# Side-chain swaps in a minibinder against a PucR helix-turn-helix domain

The target was the PucR C-terminal helix-turn-helix domain-containing protein from Actinomycetes.

Target sequence: MRLTSRCPHGATSFEDLGVIRVLDTGDGGAKLRRFVRDWLGPLLDYDTHNRSHLVRTLSHHLDCGGNYDHTAAALVIHRSTLRYRLQRIREISGLDLAEAGNRLNLHVATRAWRILDGPQGRT

Starting binder sequence: MSGLERREERHENLLVIAVLYEIKEDFQQVKREEAGKGNVKNAAFFARLIKRTERKIEAVKAAL

This is the structural model for those sequences.
Amino acid sequence: MRLTSRCPHGATSFEDLGVIRVLDTGDGGAKLRRFVRDWLGPLLDYDTHNRSHLVRTLSHHLDCGGNYDHTAAALVIHRSTLRYRLQRIREISGLDLAEAGNRLNLHVATRAWRILDGPQGRT
Amino acid sequence: MSGLERREERHENLLVIAVLYEIKEDFQQVKREEAGKGNVKNAAFFARLIKRTERKIEAVKAAL
């Protein structure tokens, strides 16, 4: 018996990455800042309003490759606190963190946020 | 444009360049992972994004 698939399926489609628009020339950093706002805006707004650290938590989690023990150690928090914060991140952003495209966009966005809005940057 | 505004624009562009290098590294890592899985089309896609990132870096550097 032969199994065939005639439909191209992008099981992991990277062609719809929002970060691609950042690479257009002619705008300096404007599209980069818009990209950060588009991907992190709800979490940034929540953190500002609630004086919380969900974006920082997400940034460390992505840097650690999704390893809970390494992330909790890097943040100096209990693993149960990390699990709670990651659940809040999923709820507020509406994003599936198991999706590779979402993780790539979020990883780029959190690194951009740290550089653009860190101690040497603005607010 | 004032001298202060030029200095602030240069600082912004230097930060943008730093982010673009991080993006390039991310694309290089994904390209390697996809090639290792045999996902030739995805690896080629990220190879194109790496070149676009390099062109963007050079464009922002030219505006310094």

All structures and effects on binding described here came from computational prediction, not from laboratory measurement.

## L15W and K56I

Binder Leu15, on helix 1, rested against target Ile115 and Leu116. Binder Lys56, on helix 2, touched target Leu23, hydrogen-bonded to the backbone of Asp24 and Gly28, and formed a salt bridge with Asp27. Predicted binding was greatly reduced, and the starting sequence remained the working design. The mutant could not be placed reliably. Tryptophan may have been too bulky for the leucine's site, though neither swap was tested alone.

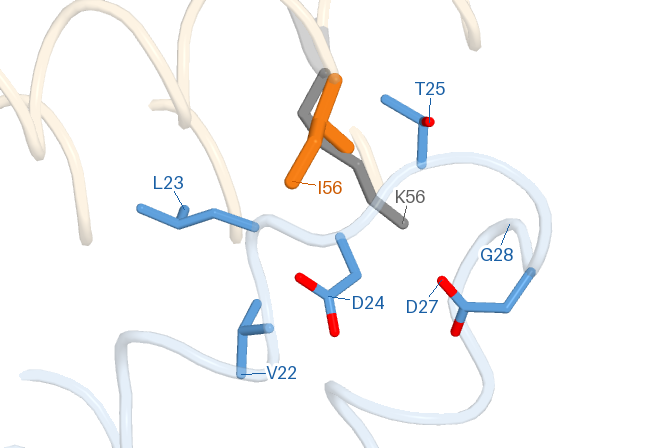
K56I laid onto the earlier pose near target Leu23, Asp24, Asp27 and Gly28, with the old side chain gray, the new one orange and target residues blue. Only one of the repeated predictions is pictured each time, with dashes for its possible hydrogen bonds; the text counts only contacts that most of the models share.

## E12L and L15F

On helix 1, binder Glu12 formed a salt bridge with target Arg33, while binder Leu15 met target Ile115 and Leu116. The mutant was far less likely to bind, by the model, and was dropped. No dependable pose emerged. Leucine cannot pair with a charge, and a rigid phenyl ring might have fitted poorly at position 15, so either swap could have been responsible.

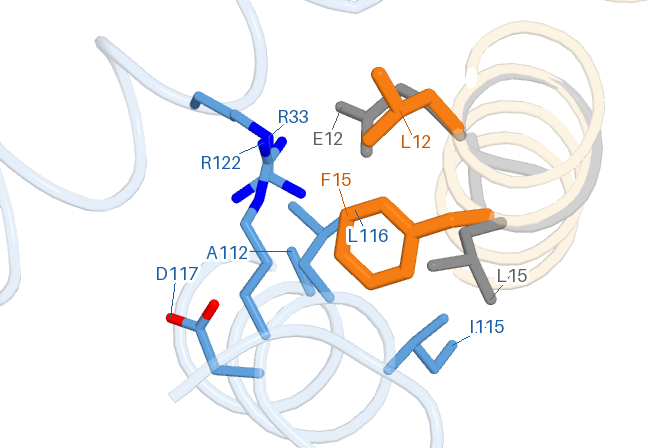
L15F and E12L overlaid on the earlier pose, with target Arg33, Ile115 and Leu116.

## E22W and R52Y

Binder Glu22, on helix 1, paired with target Arg111. On helix 2, binder Arg52 paired with target Asp24, touched Leu23 and hydrogen-bonded to the Ile20 backbone. This mutant underperformed in silico and was set aside. Trp22 lay against target Arg111, while Tyr52 touched target Leu3 and Leu23 and hydrogen-bonded to Asp24 and the Leu23 backbone. These contacts apparently did not make up for the lost salt bridges and the loosened packing at binder Val16 and Phe45.

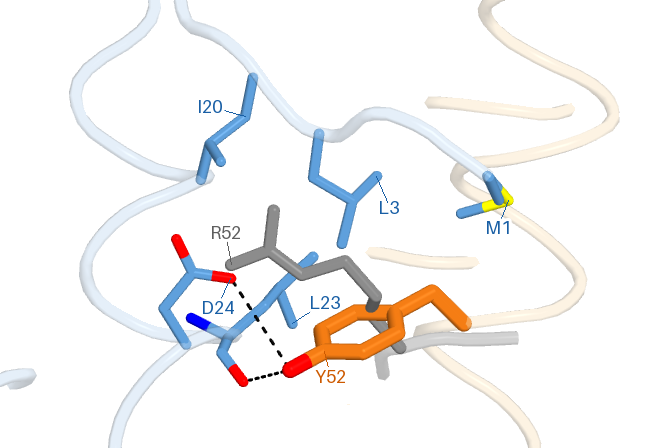
R52Y beside target Leu3, Ile20, Leu23 and Asp24.

## E12P and L20N

Both swaps fell on binder helix 1, where Glu12 paired with target Arg33 and Leu20 only grazed target Val22. They were predicted to be strongly deleterious and were not kept. The binder shifted, leaving Pro12 against target Gly28 and Asn20 just within reach of target Leu23. Proline removed the salt bridge and, lacking a backbone amide hydrogen, may also have disturbed the helix.

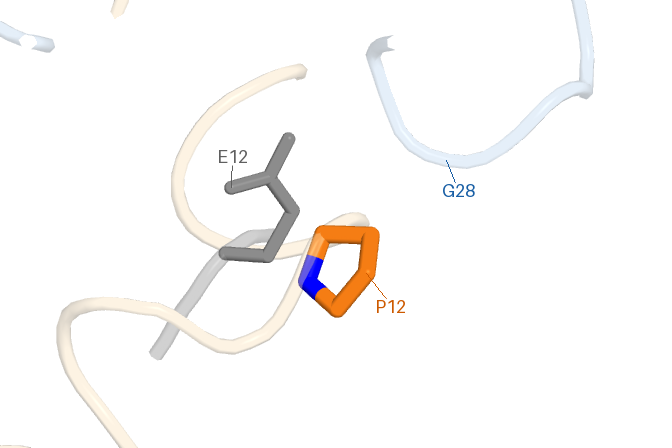
E12P near target Gly28, with the old binder laid onto the new pose.

## D26E and K56I

Binder Asp26, on helix 1, formed a salt bridge with target Arg111, and binder Lys56 engaged target Leu23, Asp24, Asp27 and Gly28. Predicted binding was improved, and this mutant became the working design. Glu26 gave up the salt bridge but lay against target Leu104, His107 and Val108, hydrogen-bonding to His107. Ile56 kept only the contact with target Leu23. Glutamate's extra methylene plausibly let it reach more of the target helix, although the gain belonged to the pair. The lysine's polar contacts seemed dispensable here, which pointed to Trp15 as the likelier problem in the first mutant.

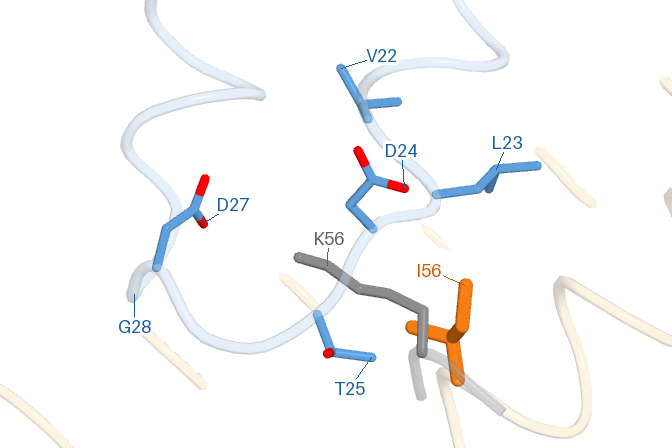
K56I beside target Leu23, Asp24, Asp27 and Gly28.

## E12Q and L20I

In the working design, binder Glu12 still paired with target Arg33, and binder Leu20 brushed target Leu23. The mutant underperformed by a wide margin in silico and was discarded. Gln12 held a hydrogen bond to target Arg33, Ile20 skimmed target Thr25, and binder Val30 lost target Leu104. These modest changes did not fully explain so large a drop. Still, every replacement of Glu12 had accompanied a steep loss, suggesting that its charge mattered.

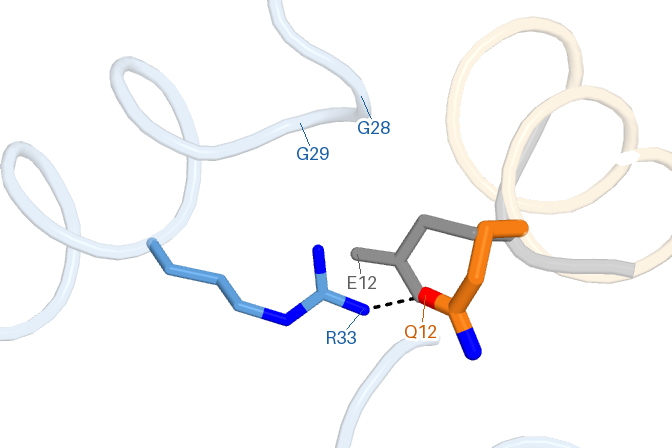
E12Q with target Gly28, Gly29 and Arg33.

## I23Y and F27M

On binder helix 1, Ile23 sat against target Val19 and Val108, and Phe27 against target Val19 and Leu23. By the model, the mutant was much less likely to bind, so the working design stood. Its placement was too uncertain to give contacts. A large ring with a polar hydroxyl may have been hard to bury between valines, and methionine lacked the flat face of phenylalanine.

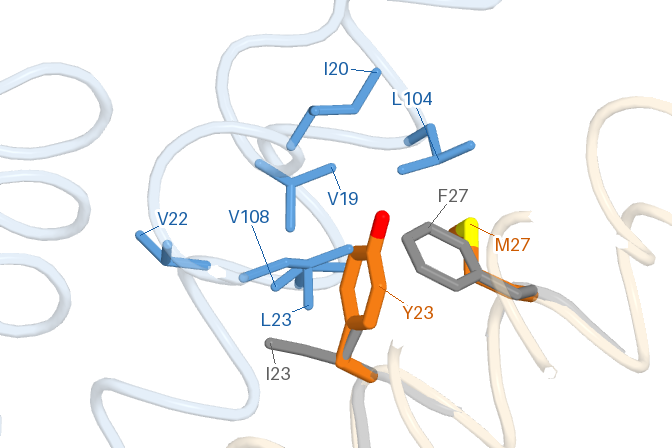
I23Y and F27M overlaid on the earlier pose, among target Val19, Leu23, Leu104 and Val108.

## E22R and E34M

Binder Glu22 lay along target Arg111 and paired with its charge, while binder Glu34, farther along helix 1, touched target Phe14. Predicted binding was sharply reduced, and neither swap was retained. There was no trustworthy pose to inspect. Repulsion between the new arginine and target Arg111 was a plausible cause, though Met34 could have contributed.

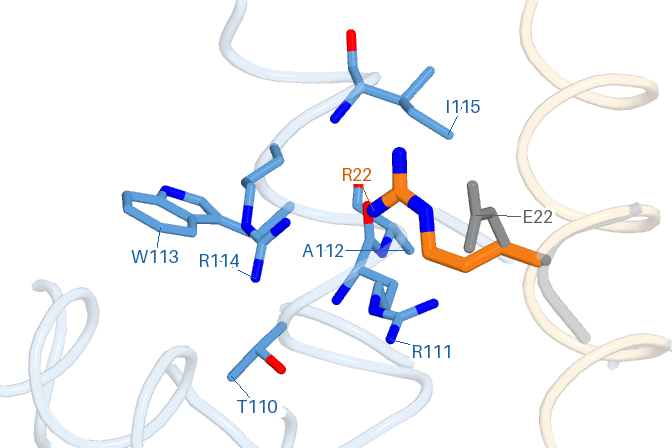
E22R laid onto the earlier pose near target Arg111, Arg114 and Ile115.

## L15I and I23Y

Binder Leu15 covered target Ile115 and Leu116, and binder Ile23 spanned target Val19 and Val108. The pair of swaps was predicted to be highly deleterious and was dropped. The model settled on no reliable arrangement. Tyr23 had now appeared in two such mutants, consistent with crowding, but isoleucine's branch close to the backbone might also have spoiled the fit at position 15.

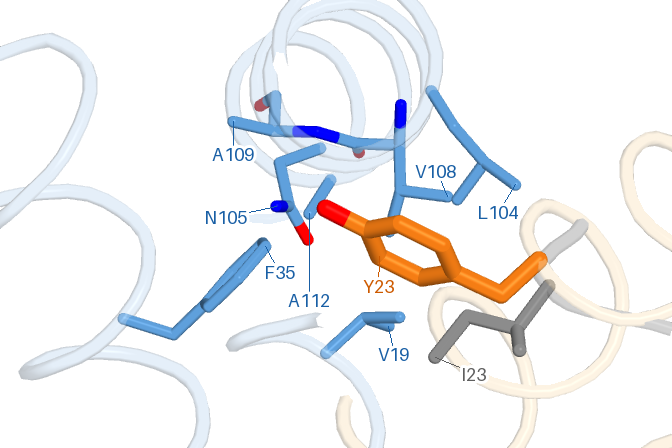
I23Y overlaid on the earlier pose, with target Val19, Phe35, Leu104 and Val108.

## V19M and F46S

The binder's Val19, on helix 1, nestled among target Leu32, Ala112 and Ile115. Its Phe46, on helix 2, met target Phe14, Leu17 and Leu104. In silico the mutant underperformed severely, leaving the working design as it was. No contacts could be assigned with confidence. Methionine may have overfilled a small pocket, while serine would have stripped away a broad hydrophobic surface.

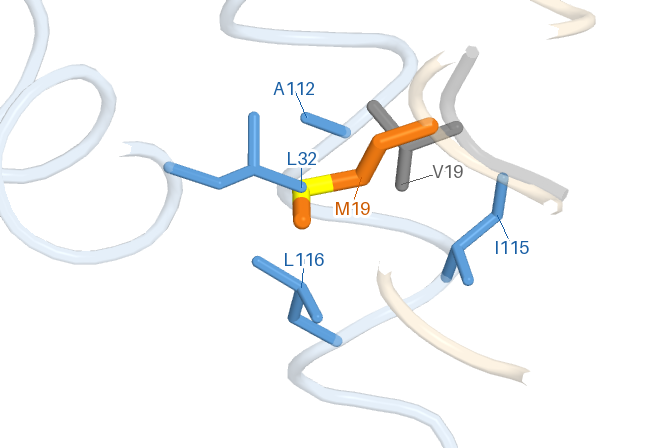
V19M laid onto the earlier pose among target Leu32, Ala112, Ile115 and Leu116.

## V16I and R52E

Binder Val16, on helix 1, lightly touched target Gly28, Gly29 and Leu32. Binder Arg52 contacted target Leu23 and paired with Asp24. The model rated this mutant far less likely to bind, and it was rejected. Its pose was unresolved. Charge reversal opposite target Asp24 seemed the likelier cause, although the larger side chain at position 16 could not be excluded.

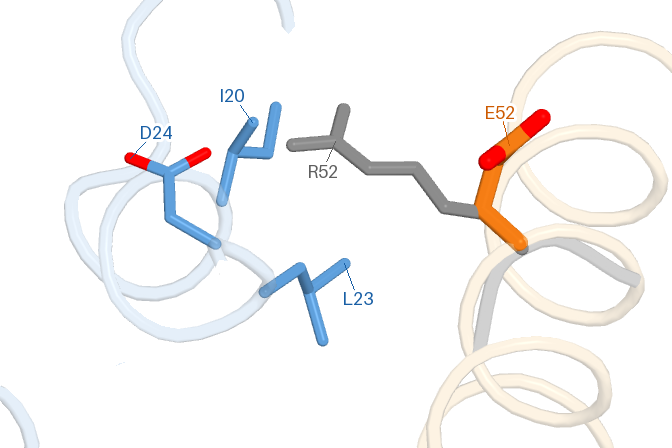
R52E overlaid on the earlier pose beside target Ile20, Leu23 and Asp24.

## L20K and E22Q

Binder Leu20 made only glancing contact with target Leu23, whereas binder Glu22 held its salt bridge to target Arg111. Predicted binding was essentially unchanged, and the swaps were not carried forward. Lys20 hydrogen-bonded to the backbone of target Leu23, and Gln22 stayed against target Arg111 with a hydrogen bond. A neutral polar partner appeared sufficient for that arginine, unless the lysine's new bond masked a loss.

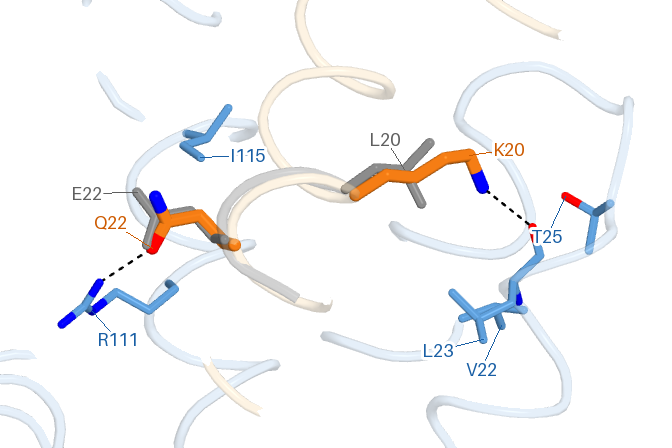
E22Q and L20K with target Leu23, Thr25, Arg111 and Ile115.

## E26I and I56R

Binder Glu26 touched target Leu104, His107 and Val108, with a hydrogen bond to the histidine, and binder Ile56 touched only target Leu23. The mutant outperformed the working design in silico and replaced it. Ile26 fitted against target His107, Val108 and Arg111, while binder Phe27 gained a contact with target Leu104 and binder Val30 lost one. Arg56 kept target Leu23 and hydrogen-bonded to the Thr25 backbone. Position 26 probably benefited more from packing than from charge, and arginine offered both a nonpolar stem and a donor for the target loop. The separate contributions remained unknown.

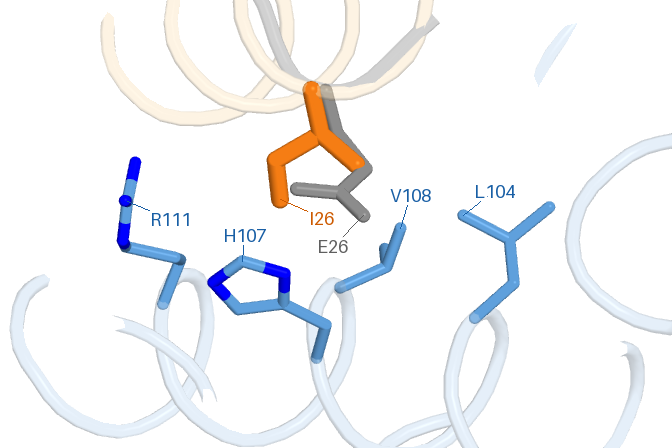
E26I with target Leu104, His107, Val108 and Arg111.

## E22Q and N42M

Binder Glu22 remained paired with target Arg111, and binder Asn42, on helix 2, leaned on target Phe14. These swaps were predicted to be neutral and were not adopted. Gln22 again touched and hydrogen-bonded to target Arg111, and Met42 preserved the contact with target Phe14. A second level result with a different partner swap supported the idea that position 22 did not need a full charge.

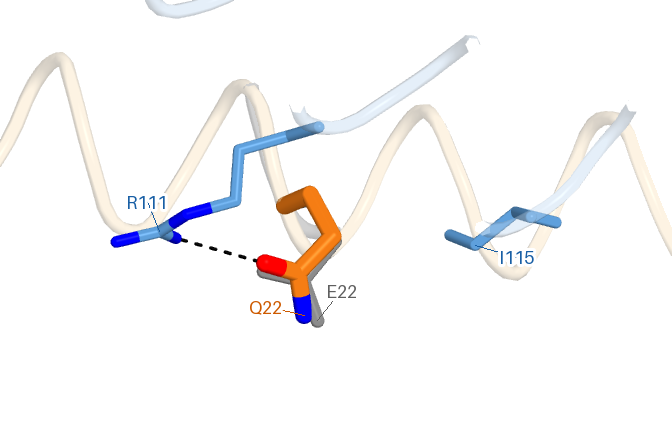
E22Q beside target Arg111 and Ile115.

## Y21L and R52K

Binder Tyr21, on helix 1, had no consistent contact with the target, while binder Arg52 formed a salt bridge with target Asp24. The mutant was about as likely to bind, by the model, and the working design was kept. Leu21 likewise found no lasting partner. Lys52 maintained the salt bridge and touched target Leu23. Set beside the tyrosine and glutamate mutants, this suggested that positive charge was the useful feature at position 52.

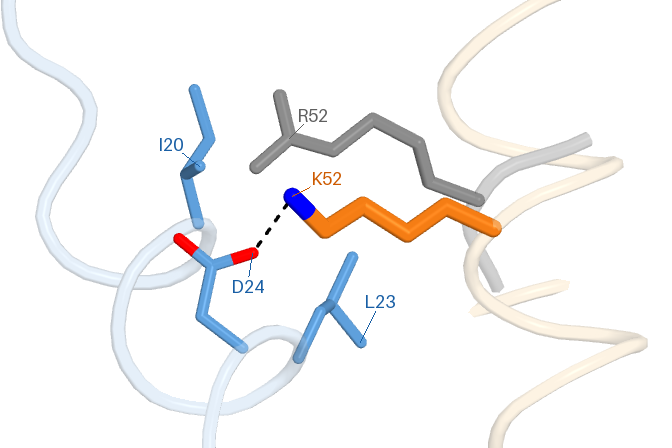
R52K with target Ile20, Leu23 and Asp24.

## V16Q and L49H

Binder Val16 skirted target Gly28 and Gly29, and binder Leu49, on helix 2, rested on target Ile20. The mutant performed about level with the working design in silico and was not retained. Gln16 stayed at the fringe of the same glycines, and His49 still met target Ile20. Both sites may have been exposed enough to accept polar side chains.

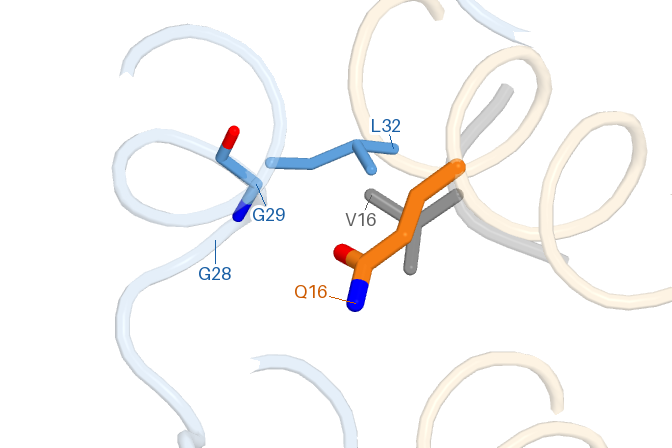
V16Q near target Gly28, Gly29 and Leu32.

## A18R and F45L

Binder Ala18, on helix 1, touched target Ile115, and binder Phe45, on helix 2, covered target Phe14 and Glu15. Predicted binding was about the same, so neither swap was kept. Arg18 held on to target Ile115 and added a hydrogen bond to Gln120, whereas Leu45 scarcely reached target Phe14. A gain may have offset a loss, or both positions may have mattered little.

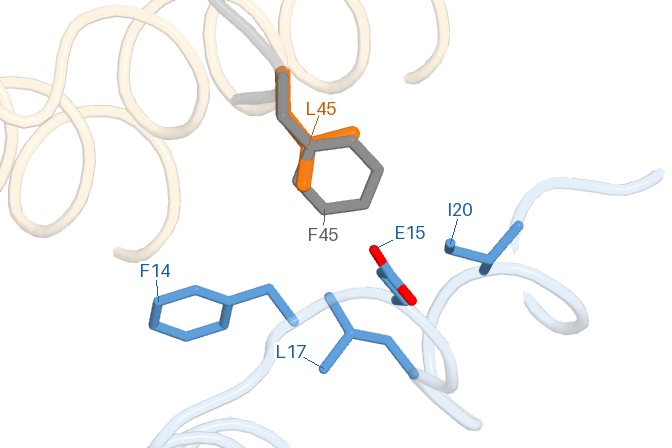
F45L beside target Phe14, Glu15, Leu17 and Ile20.

## N13K and R56Q

Binder Asn13, on helix 1, only brushed target Gly28. Binder Arg56 lay on target Leu23 and hydrogen-bonded to the Thr25 backbone. The combination was predicted to be neutral, and the working design stood. Lys13 made no persistent contact. Gln56 reproduced the arginine's contacts and also bonded to the side chain of target Thr25, suggesting that positive charge was optional there.

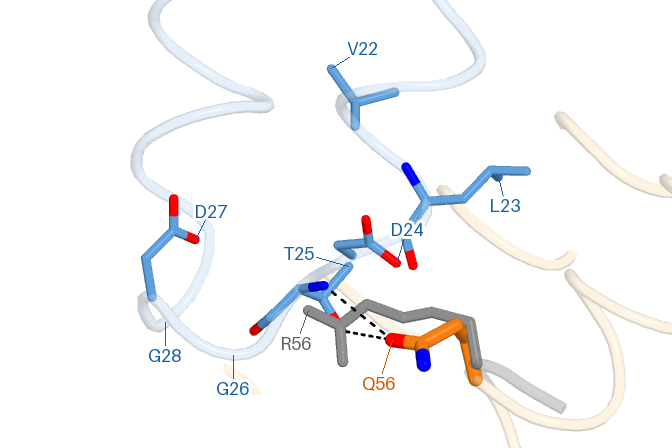
R56Q with target Leu23, Asp24, Thr25 and Asp27.

## The resulting design

The best design overall was the E26I and I56R mutant, which differed from the start by D26I and K56R. Its predicted binding was improved over the starting binder, and its interface was modelled with confidence.

Final binder sequence: MSGLERREERHENLLVIAVLYEIKEIFQQVKREEAGKGNVKNAAFFARLIKRTERRIEAVKAAL

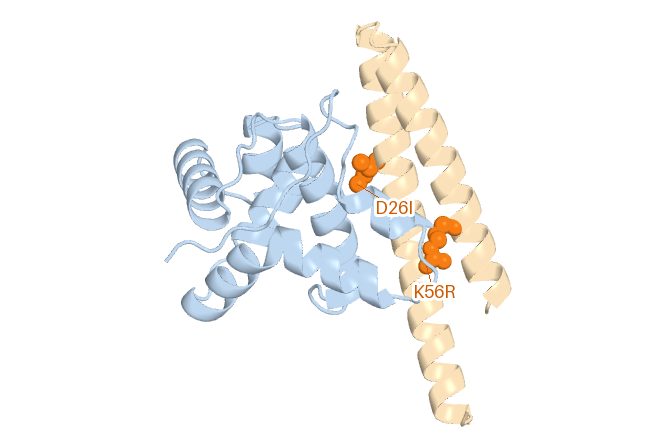
The whole final complex, with the target pale blue, the binder pale orange and the side chains that differ from the start as orange spheres.

## What the predictions favored

Because swaps came in pairs, preferences at single positions were inferences. The predictions favored a hydrophobic stripe on binder helix 1. Leu15 and Val19 met the target patch around Ile115 and Leu116, while binder Ile23, Ile26 and Phe27 covered target Val19, Leu104, His107 and Val108. Binder Phe46 extended this surface to target Phe14.

Around that core, the model favored a negative charge at binder position 12 for target Arg33, glutamate or glutamine at 22 for target Arg111, and arginine or lysine at 52 for target Asp24. At 56, arginine or glutamine could both touch target Leu23 and bond to the adjoining loop. Binder positions 13, 21, 42 and 49 appeared tolerant of the swaps tried.

The predictions argued against replacing binder Glu12 or Leu15, enlarging positions 19 or 23, removing the rings at 27 or 46, and placing like charges opposite target Arg111 or Asp24.